Our starting design is a nanobody of 115 residues, modelled against a bacterial CoA-binding domain-containing protein.

Starting binder: QLQLVESGGGLVQAGGSMRLSCAASRNVIFYRVGWHRQAPGKQRELVAKIFGTRTTYADSVKGRFTISRDNTKNTVYLQMNSLKVEDTAVYYCAAGEHTEWQIYWGQGTQVTVSS

Target: MSGAGLPGEDGDAIGRLLGDVRTIAMVGASPDPSRPSFGIMRYLQSAGYRVIPVNPGHAGTVLHGEPVRASLKEAGPVDLVNVFRRSEAIDEVVDQAIAARAPAIWTQLGIDNEPALARARAAGLEVVSRRCISVEHSRRR

This is the structural model for those sequences.
Amino acid sequence: MSGAGLPGEDGDAIGRLLGDVRTIAMVGASPDPSRPSFGIMRYLQSAGYRVIPVNPGHAGTVLHGEPVRASLKEAGPVDLVNVFRRSEAIDEVVDQAIAARAPAIWTQLGIDNEPALARARAAGLEVVSRRCISVEHSRRR
Amino acid sequence: QLQLVESGGGLVQAGGSMRLSCAASRNVIFYRVGWHRQAPGKQRELVAKIFGTRTTYADSVKGRFTISRDNTKNTVYLQMNSLKVEDTAVYYCAAGEHTEWQIYWGQGTQVTVSS
């Protein structure tokens, strides 16, 4: 869970990451209002992030004003991959994030795949795991 | 171990332009990379930072300096335009290693802006 800052930057790695990203790919974004990703996408947009929803099952539709992409590759350059997928899908998402050259990955609550996240760290990605991005953001502003 | 080597500094007239390069010994695409400067008698200050697609700047250089990256060359650049005498400093490249709290520094390159 270590995050590196530049000199003069203080030690809240999660707060620093949230301040250092602008474009977020939301992998597993859902148009179903009952799913956590739905409200969290709107929260992040209201906080000033560009959120690119990625879901092959809904590709070509519009979610909160953003076209849904079929894949992480189609999202273009992003600063953070925020993952709303089952634990067994995390290996695939890690591979996609590395291939897309995203510098950070963030898995939500209830997602547990430490071997895959270790691969992300070994490839050089900053990893936040098993935390809700909207909760962590709201606690800091 | 990561090594950072700055180049491109020198003497320039006020109003002129200069580009600094920071060559990294390995891929730093996933790291925070920044340019810092230290004028005589002053503390070292961050002037520009790049992480992913996001760039940020100190207020004193915003609109005049641009940080960019060429990942095929493992190199980060600082384009400095409309240079002022107060930009005179040693400029250092720094990279933050995300798996450890480790900061790597280059040796610095002198930029001198004459009036």
């Amino acid at each position: 869970m270590s995050g590196a800052g530049l000199p003069g930057e203080d030690g809240d790695a999660i707060g620093r990451l949230l301040g250092d990203v602008r474009t977020i790919a939301m992998v597993g974004a859902s148009p179903d209002p009952s799913r956590p990703s739905f409200g969290i996408m709107r929260y992040l947009q209201s906080a000033g992030y560009r959120v690119i929803p990625v879901n092959p099952g809904h590709a070509g539709t519009v979610l909160h004003g953003e076209p849904v992409r079929a894949s992480l590759k189609e999202a273009g350059p992003v600063d953070l991959v925020n993952v709303f997928r089952r634990s067994e899908a995390i290996d695939e998402v890690v591979d996609q994030a590395i291939a897309a050259r995203a510098p950070a990955i963030w898995t939500q609550l209830g997602i547990d795949n430490e071997p895959a996240l270790a691969r992300a760290r070994a490839a050089g990605l900053e990893v936040v795991s098993r935390r809700c991005i909207s909760v962590e953001h709201s606690r800091r502003r | 171990q990561l090594q950072l080597v700055e180049s491109g500094g020198g003497l320039v007239q006020a109003g002129g332009s200069m580009r600094l390069s920071c060559a990294a010994s390995r891929n730093v695409i996933f790291y925070r990379v920044g340019w810092h400067r230290q004028a005589p008698g002053k503390q070292r200050e961050l002037v520009a930072k790049i992480f992913g697609t996001r760039t940020t700047y100190a207020d004193s250089v915003k609109g005049r300096f641009t940080i960019s990256r060429d990942n095929t060359k493992n190199t980060v650049y600082l384009q400095m335009n409309s240079l002022k005498v107060e930009d005179t400093a040693v400029y250092y490249c720094a990279a933050g290693e995300h798996t450890e709290w480790q900061i790597y520094w280059g040796q610095g390159t002198q930029v001198t802006v004459s009036s």

Nothing here is measured: every structure and outcome is a computational prediction. Numbering runs sequentially along each chain and follows no antibody scheme.

In CDR1, binder Phe30 lies across target Arg101 to Pro103 and Ala123 to Leu125, while binder Arg32 forms salt bridges with target Asp20 and Glu126. In CDR2, binder Lys49, Phe51 and Arg54 gather around target Asp20, and binder Thr53 hydrogen-bonds to target Asp79. In CDR3, binder His98 meets target Gly124 to Glu126, and binder Trp101 rests on target Gly3 and Ala4.

Each mutant is made from the incumbent, the best binder so far, and compared with it.

## Mutant 1: Phe51Arg

Problem: Is this binder improved by Phe51Arg?

Solution: It appears not; predicted binding worsens sharply. The phenylalanine sits against target Leu17, Asp20, Val21 and Pro103, whereas the mutant cannot be placed reliably. This mostly hydrophobic patch probably resists burying a charge, even with an aspartate nearby.

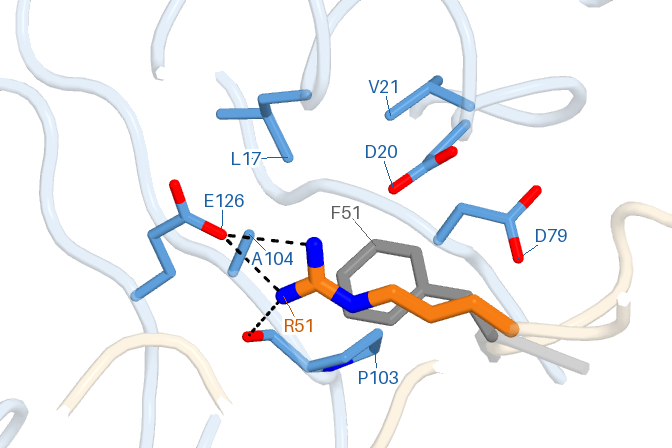
Phe51Arg near target Leu17, Asp20, Val21 and Pro103, with the old side chain gray, the new one orange and target residues blue. Throughout, dashed lines are the polar contacts of just the one model drawn; the text counts only contacts that most of the models share.

## Mutant 2: Phe30Tyr

Problem: Compared with the incumbent, does the Phe30Tyr version have improved binding?

Solution: No, predicted binding declines. Tyrosine touches the same target stretches, Arg101 to Pro103 and Ala123 to Leu125, so the contacts do not explain the decline. Its hydroxyl may be costly to withdraw from water.

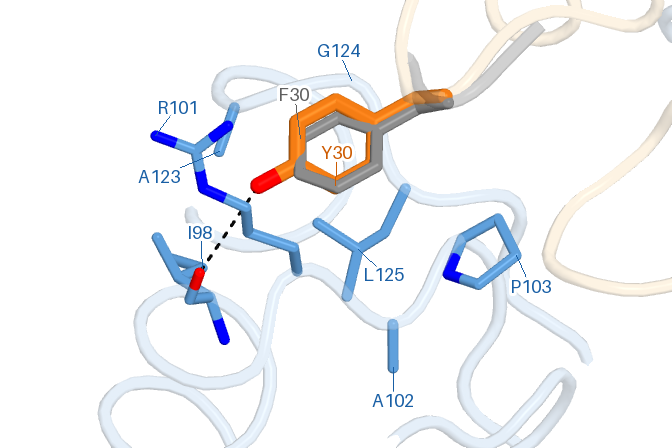
Phe30Tyr beside target Arg101, Pro103 and Leu125.

## Mutant 3: His98Tyr

Problem: Does His98Tyr cost us anything in binding?

Solution: Yes, much predicted binding is lost. Histidine hydrogen-bonds to the backbone of target Gly3, Gly124 and Leu125; with tyrosine, the binder's placement becomes uncertain. The larger ring probably cannot reproduce that polar fit.

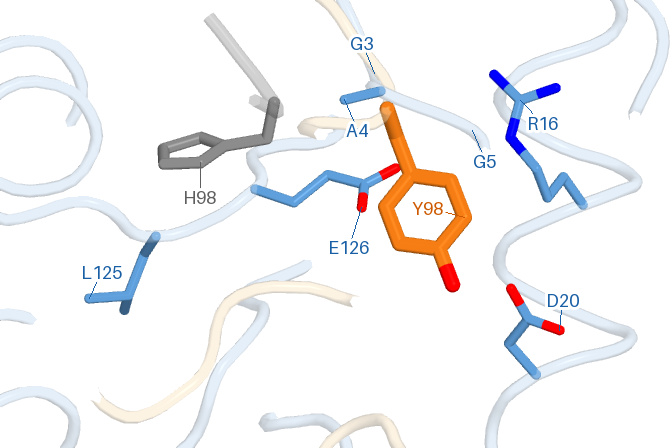
His98Tyr laid onto the incumbent's pose, near target Gly3, Leu125 and Glu126.

## Mutant 4: Ile29Leu/Gly52Asn

Problem: Is the binder improved by Ile29Leu/Gly52Asn?

Solution: It appears not; modelled binding worsens. Leucine, like isoleucine, touches target Arg101. Where glycine only grazes the surface, asparagine hydrogen-bonds to target Asp79 and the Val78 backbone, but binder Phe30 loses target Ala123. Added contacts do not guarantee improvement, and neither replacement can be blamed alone.

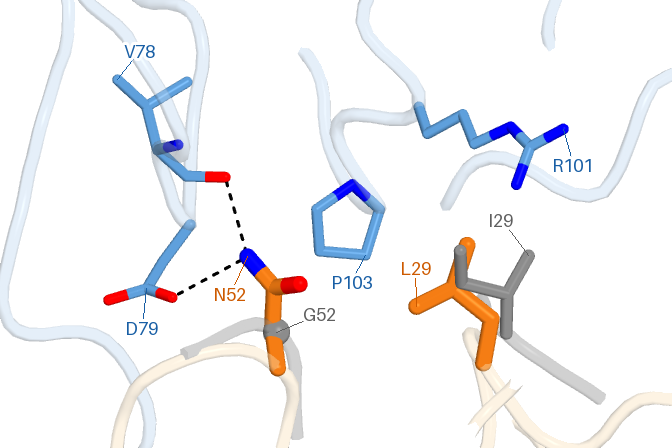
Ile29Leu/Gly52Asn with target Val78, Asp79, Arg101 and Pro103.

## Mutant 5: Arg54Asp

Problem: Can you tell whether the Arg54Asp version binds better than the incumbent?

Solution: It does not; predicted binding declines steeply. Arginine hydrogen-bonds to the backbone of target Gly19 and Val21, and the mutant yields no dependable complex. Aspartate cannot donate those bonds and probably repels target Asp20.

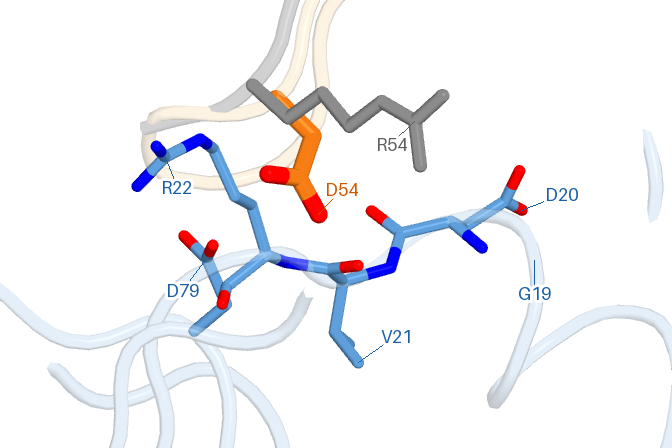
Arg54Asp laid onto the incumbent's pose, near target Gly19, Asp20 and Val21.

## Mutant 6: Phe51Tyr

Problem: Does Phe51Tyr cost us any binding?

Solution: Yes, the predicted loss is large. The ring's seat on target Leu17, Val21 and Pro103 gives way to an uncertain arrangement. Since only a hydroxyl is added, the patch seems intolerant of extra length or polarity.

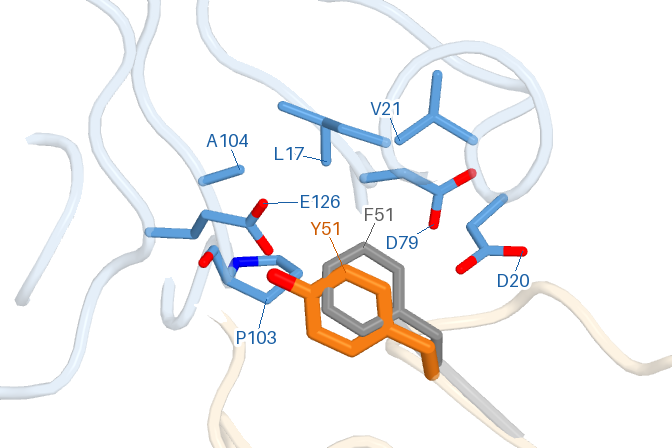
Phe51Tyr laid onto the incumbent's pose, near target Leu17, Val21 and Pro103.

## Mutant 7: Phe30Leu

Problem: Is the binder improved by Phe30Leu?

Solution: It appears not; computed binding worsens. Leucine keeps none of the ring's steady contacts. The binder shifts, bringing its Tyr31 against target Arg101, Pro103 and Gly124. Hydrophobicity alone seems insufficient where a broad, flat ring can span the surface.

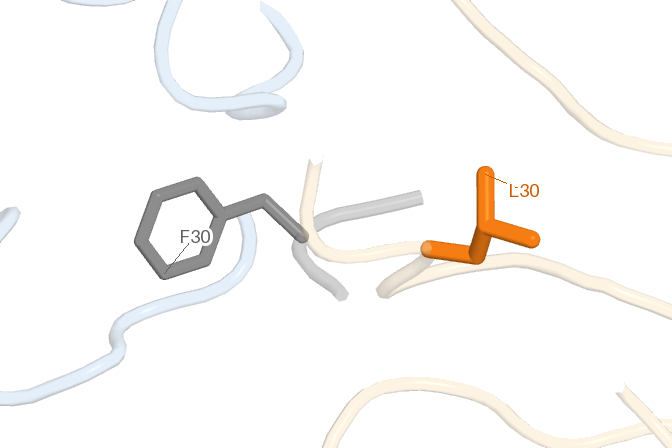
Phe30Leu, with the old binder laid onto the new pose and no target residue close enough to draw.

## Mutant 8: Thr56Gln

Problem: Against the incumbent, does the Thr56Gln version show improved binding?

Solution: Yes, predicted binding improves. Threonine makes no lasting contact, whereas glutamine hydrogen-bonds to target Asp20. The longer side chain probably brings a donor within reach of the carboxylate. We carry Thr56Gln forward.

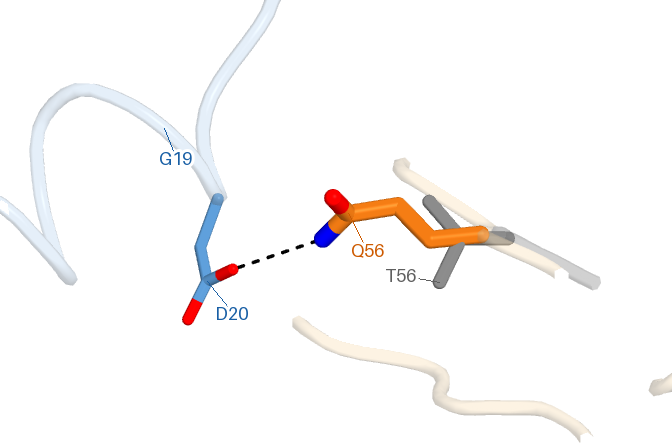
Thr56Gln beside target Gly19 and Asp20.

## Mutant 9: Arg32Pro

Problem: Does Arg32Pro cost us anything?

Solution: Yes, a great deal of predicted binding is lost. Arginine pairs with target Asp20 and Glu126, while proline leaves the complex poorly defined. It removes the charge and may also distort the binder's backbone.

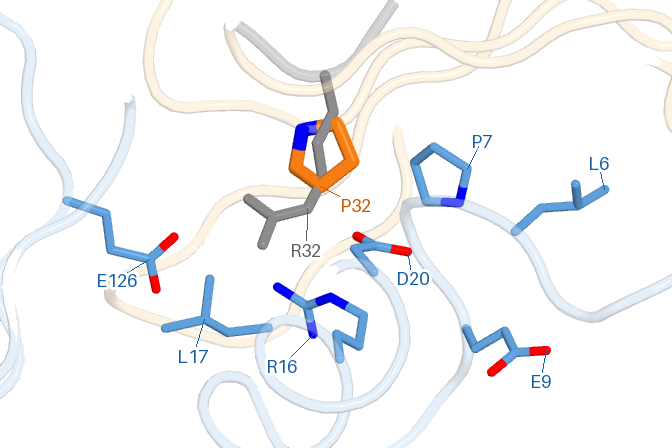
Arg32Pro near target Arg16, Asp20 and Glu126.

## Mutant 10: His98Leu

Problem: Is the binder improved by His98Leu?

Solution: It appears not; predicted binding worsens greatly. Histidine hydrogen-bonds along the backbone of target Gly124 to Glu126, and the mutant finds no trustworthy placement. Leucine offers similar bulk without polar atoms, suggesting that filling the space is not enough.

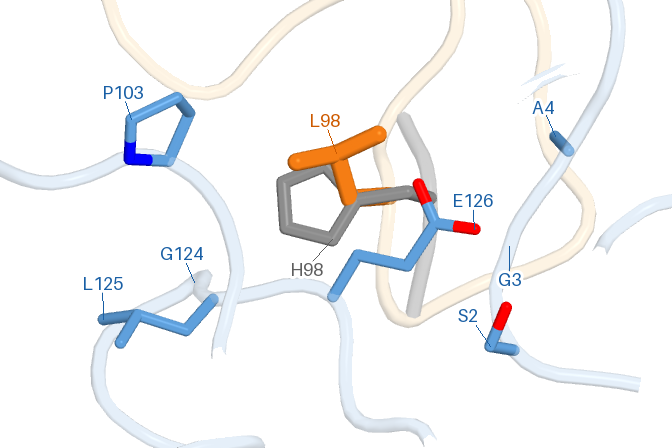
His98Leu near target Gly3, Gly124, Leu125 and Glu126.

## Mutant 11: Trp101Ser

Problem: Would you say the Trp101Ser version binds better than the incumbent?

Solution: Yes, modelled binding improves. In this incumbent the tryptophan has no stable target contact, and serine makes none either. Elsewhere, binder His98 stops leaning on target Gly3, and a close approach of like charges between binder Arg32 and target Arg16 disappears. That relief may help, though the explanation is indirect. Trp101Ser is kept.

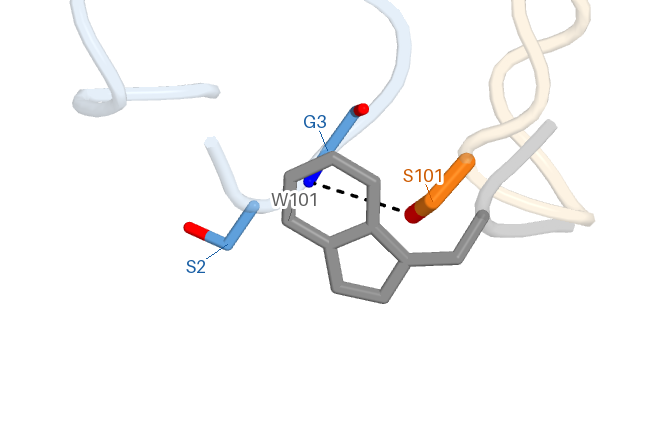
Trp101Ser near target Ser2 and Gly3.

## Mutant 12: Arg32Glu

Problem: Do we give up any binding with Arg32Glu?

Solution: Yes, predicted binding falls heavily, and no reliable arrangement emerges. Arginine forms salt bridges with target Asp20 and Glu126, so reversing its charge probably turns attraction into repulsion.

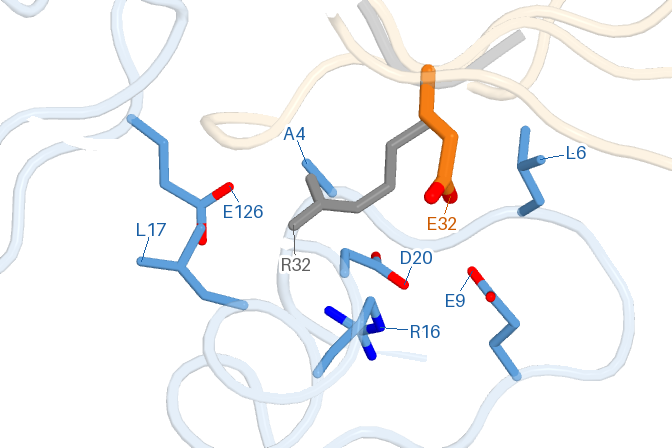
Arg32Glu laid onto the incumbent's pose, near target Arg16, Asp20 and Glu126.

## Mutant 13: Phe51Met

Problem: Is the binder improved by Phe51Met?

Solution: It appears not; computed binding is far worse. Without the ring against target Leu17, Val21 and Pro103, the binder's position is unresolved. Methionine is hydrophobic too, so the patch probably needs phenylalanine's rigid shape as well.

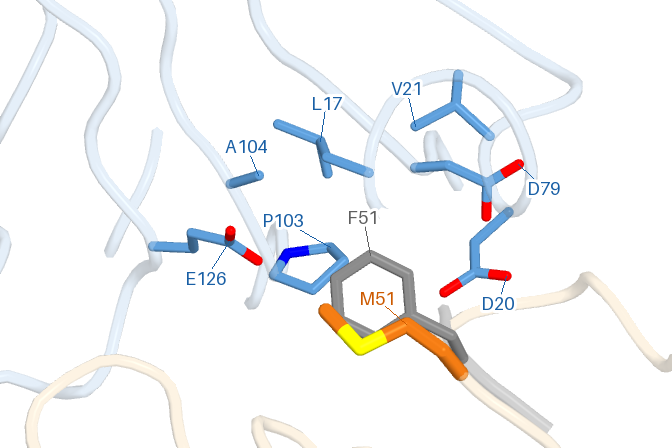
Phe51Met beside target Leu17, Val21 and Pro103.

## Mutant 14: His98Leu

Problem: Now that the incumbent carries Ser101, does the His98Leu version have improved binding?

Solution: No, predicted binding again declines sharply. This time we can read the contacts: leucine touches only target Glu126, and the hydrogen bonds to the backbone of target Gly124 to Glu126 are gone. This supports a polar role for histidine.

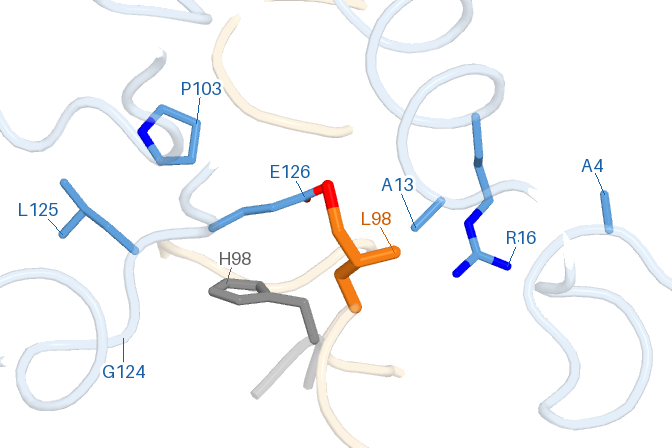
His98Leu with target Gly124, Leu125 and Glu126.

## Mutant 15: Gln56Tyr

Problem: Does Gln56Tyr cost us anything in binding?

Solution: Yes, the modelled loss is large. The hydrogen bond to target Asp20 vanishes, tyrosine finds no steady partner, and binder Phe51 loses target Val21. A flexible amide apparently fits where a stiff ring does not.

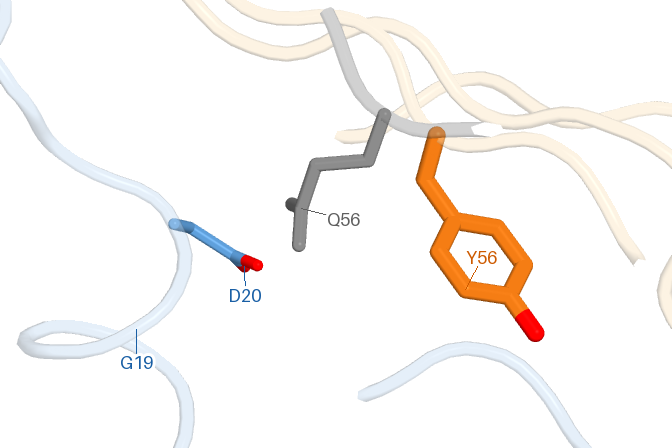
Gln56Tyr beside target Gly19 and Asp20.

## Mutant 16: Arg32Trp/Glu97Arg

Problem: Is the binder improved by Arg32Trp/Glu97Arg?

Solution: It appears so; predicted binding improves. Tryptophan gives up the salt bridges and only brushes target Asp20. Binder Arg97, unlike the unengaged glutamate, hydrogen-bonds to the backbone of target Gly124 and lies against target Glu126. The binder shifts, and its His98 exchanges a bond to target Gly124 for contacts with target Arg16 and Leu17.

The new arginine may compensate for the old one near target Glu126, but neither replacement is tested alone. Both are carried forward.

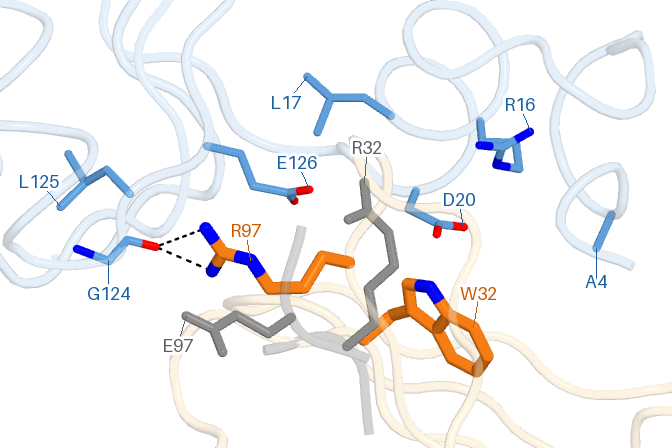
Arg32Trp/Glu97Arg with target Arg16, Asp20, Gly124 and Glu126.

## Mutant 17: Asn27Met

Problem: Compared with the incumbent, does the Asn27Met version bind better?

Solution: No, predicted binding is about on a par. Either side chain merely skims target Arg101, so this position probably contributes little. The incumbent stays.

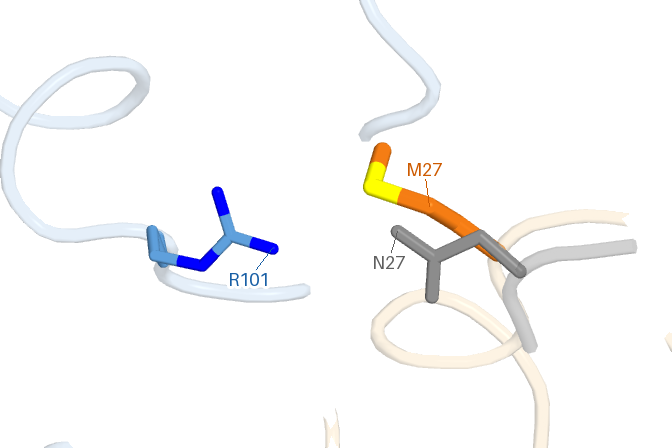
Asn27Met near target Arg101.

## Mutant 18: Gly52Ile/His98Asn

Problem: Does Gly52Ile/His98Asn cost us any binding?

Solution: Yes, much predicted binding is lost. Isoleucine presses against target Val78, Asp79 and Pro103, where glycine makes little contact. Asparagine retains much of histidine's network but drops its hydrogen bond to target Asp20. The binder shifts, and its Phe51 loses target Leu17. Added bulk may displace that ring, though we cannot separate the replacements' effects.

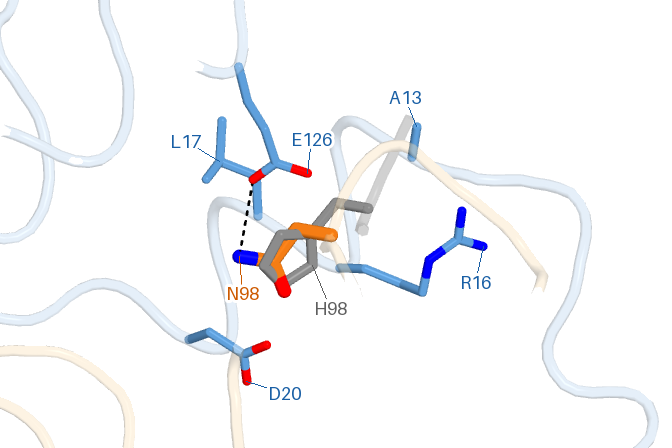
His98Asn near target Arg16, Leu17, Asp20 and Glu126.

## What the target wants

The best design is mutant 16, carrying Arg32Trp/Thr56Gln/Glu97Arg/Trp101Ser. It is predicted to bind far better than the start, with a confidently modelled interface.

Final binder: QLQLVESGGGLVQAGGSMRLSCAASRNVIFYWVGWHRQAPGKQRELVAKIFGTRTQYADSVKGRFTISRDNTKNTVYLQMNSLKVEDTAVYYCAAGRHTESQIYWGQGTQVTVSS

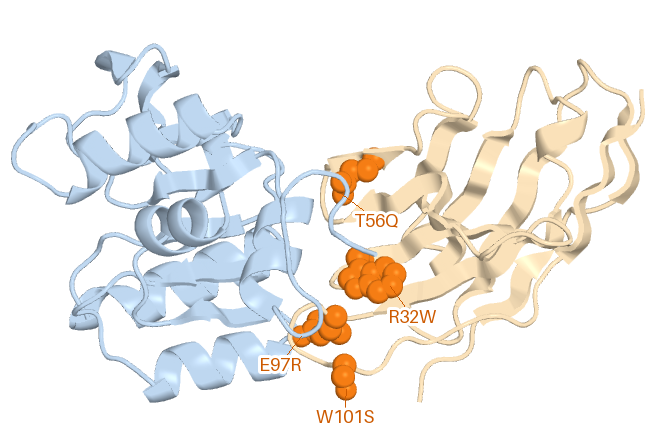
The whole final complex, target pale blue and binder pale orange, with side chains that differ from the start as orange spheres.

The predictions favor phenylalanine at binder positions 30 and 51, the first spanning target Arg101 to Pro103, Gly124 and Leu125, the second covering target Leu17, Val21 and Pro103. Even tyrosine fares worse at both.

Around these rings, they favor hydrogen-bond donors and positive charge facing target Asp20, Glu126 and the nearby backbone. Binder Arg54, Gln56 and His98 have the clearest support, while binder Lys49, Thr53 and Thr99 add polar contacts that go untested. Serine is preferred to tryptophan at binder position 101, and binder Trp32 and Arg97 are supported only as a pair.

The predictions disfavor acidic side chains at binder positions 32 and 54, proline at 32, tyrosine at 56, and leucine or tyrosine at 98. They also suggest leaving binder Gly52 small, although larger residues there appear only alongside other replacements.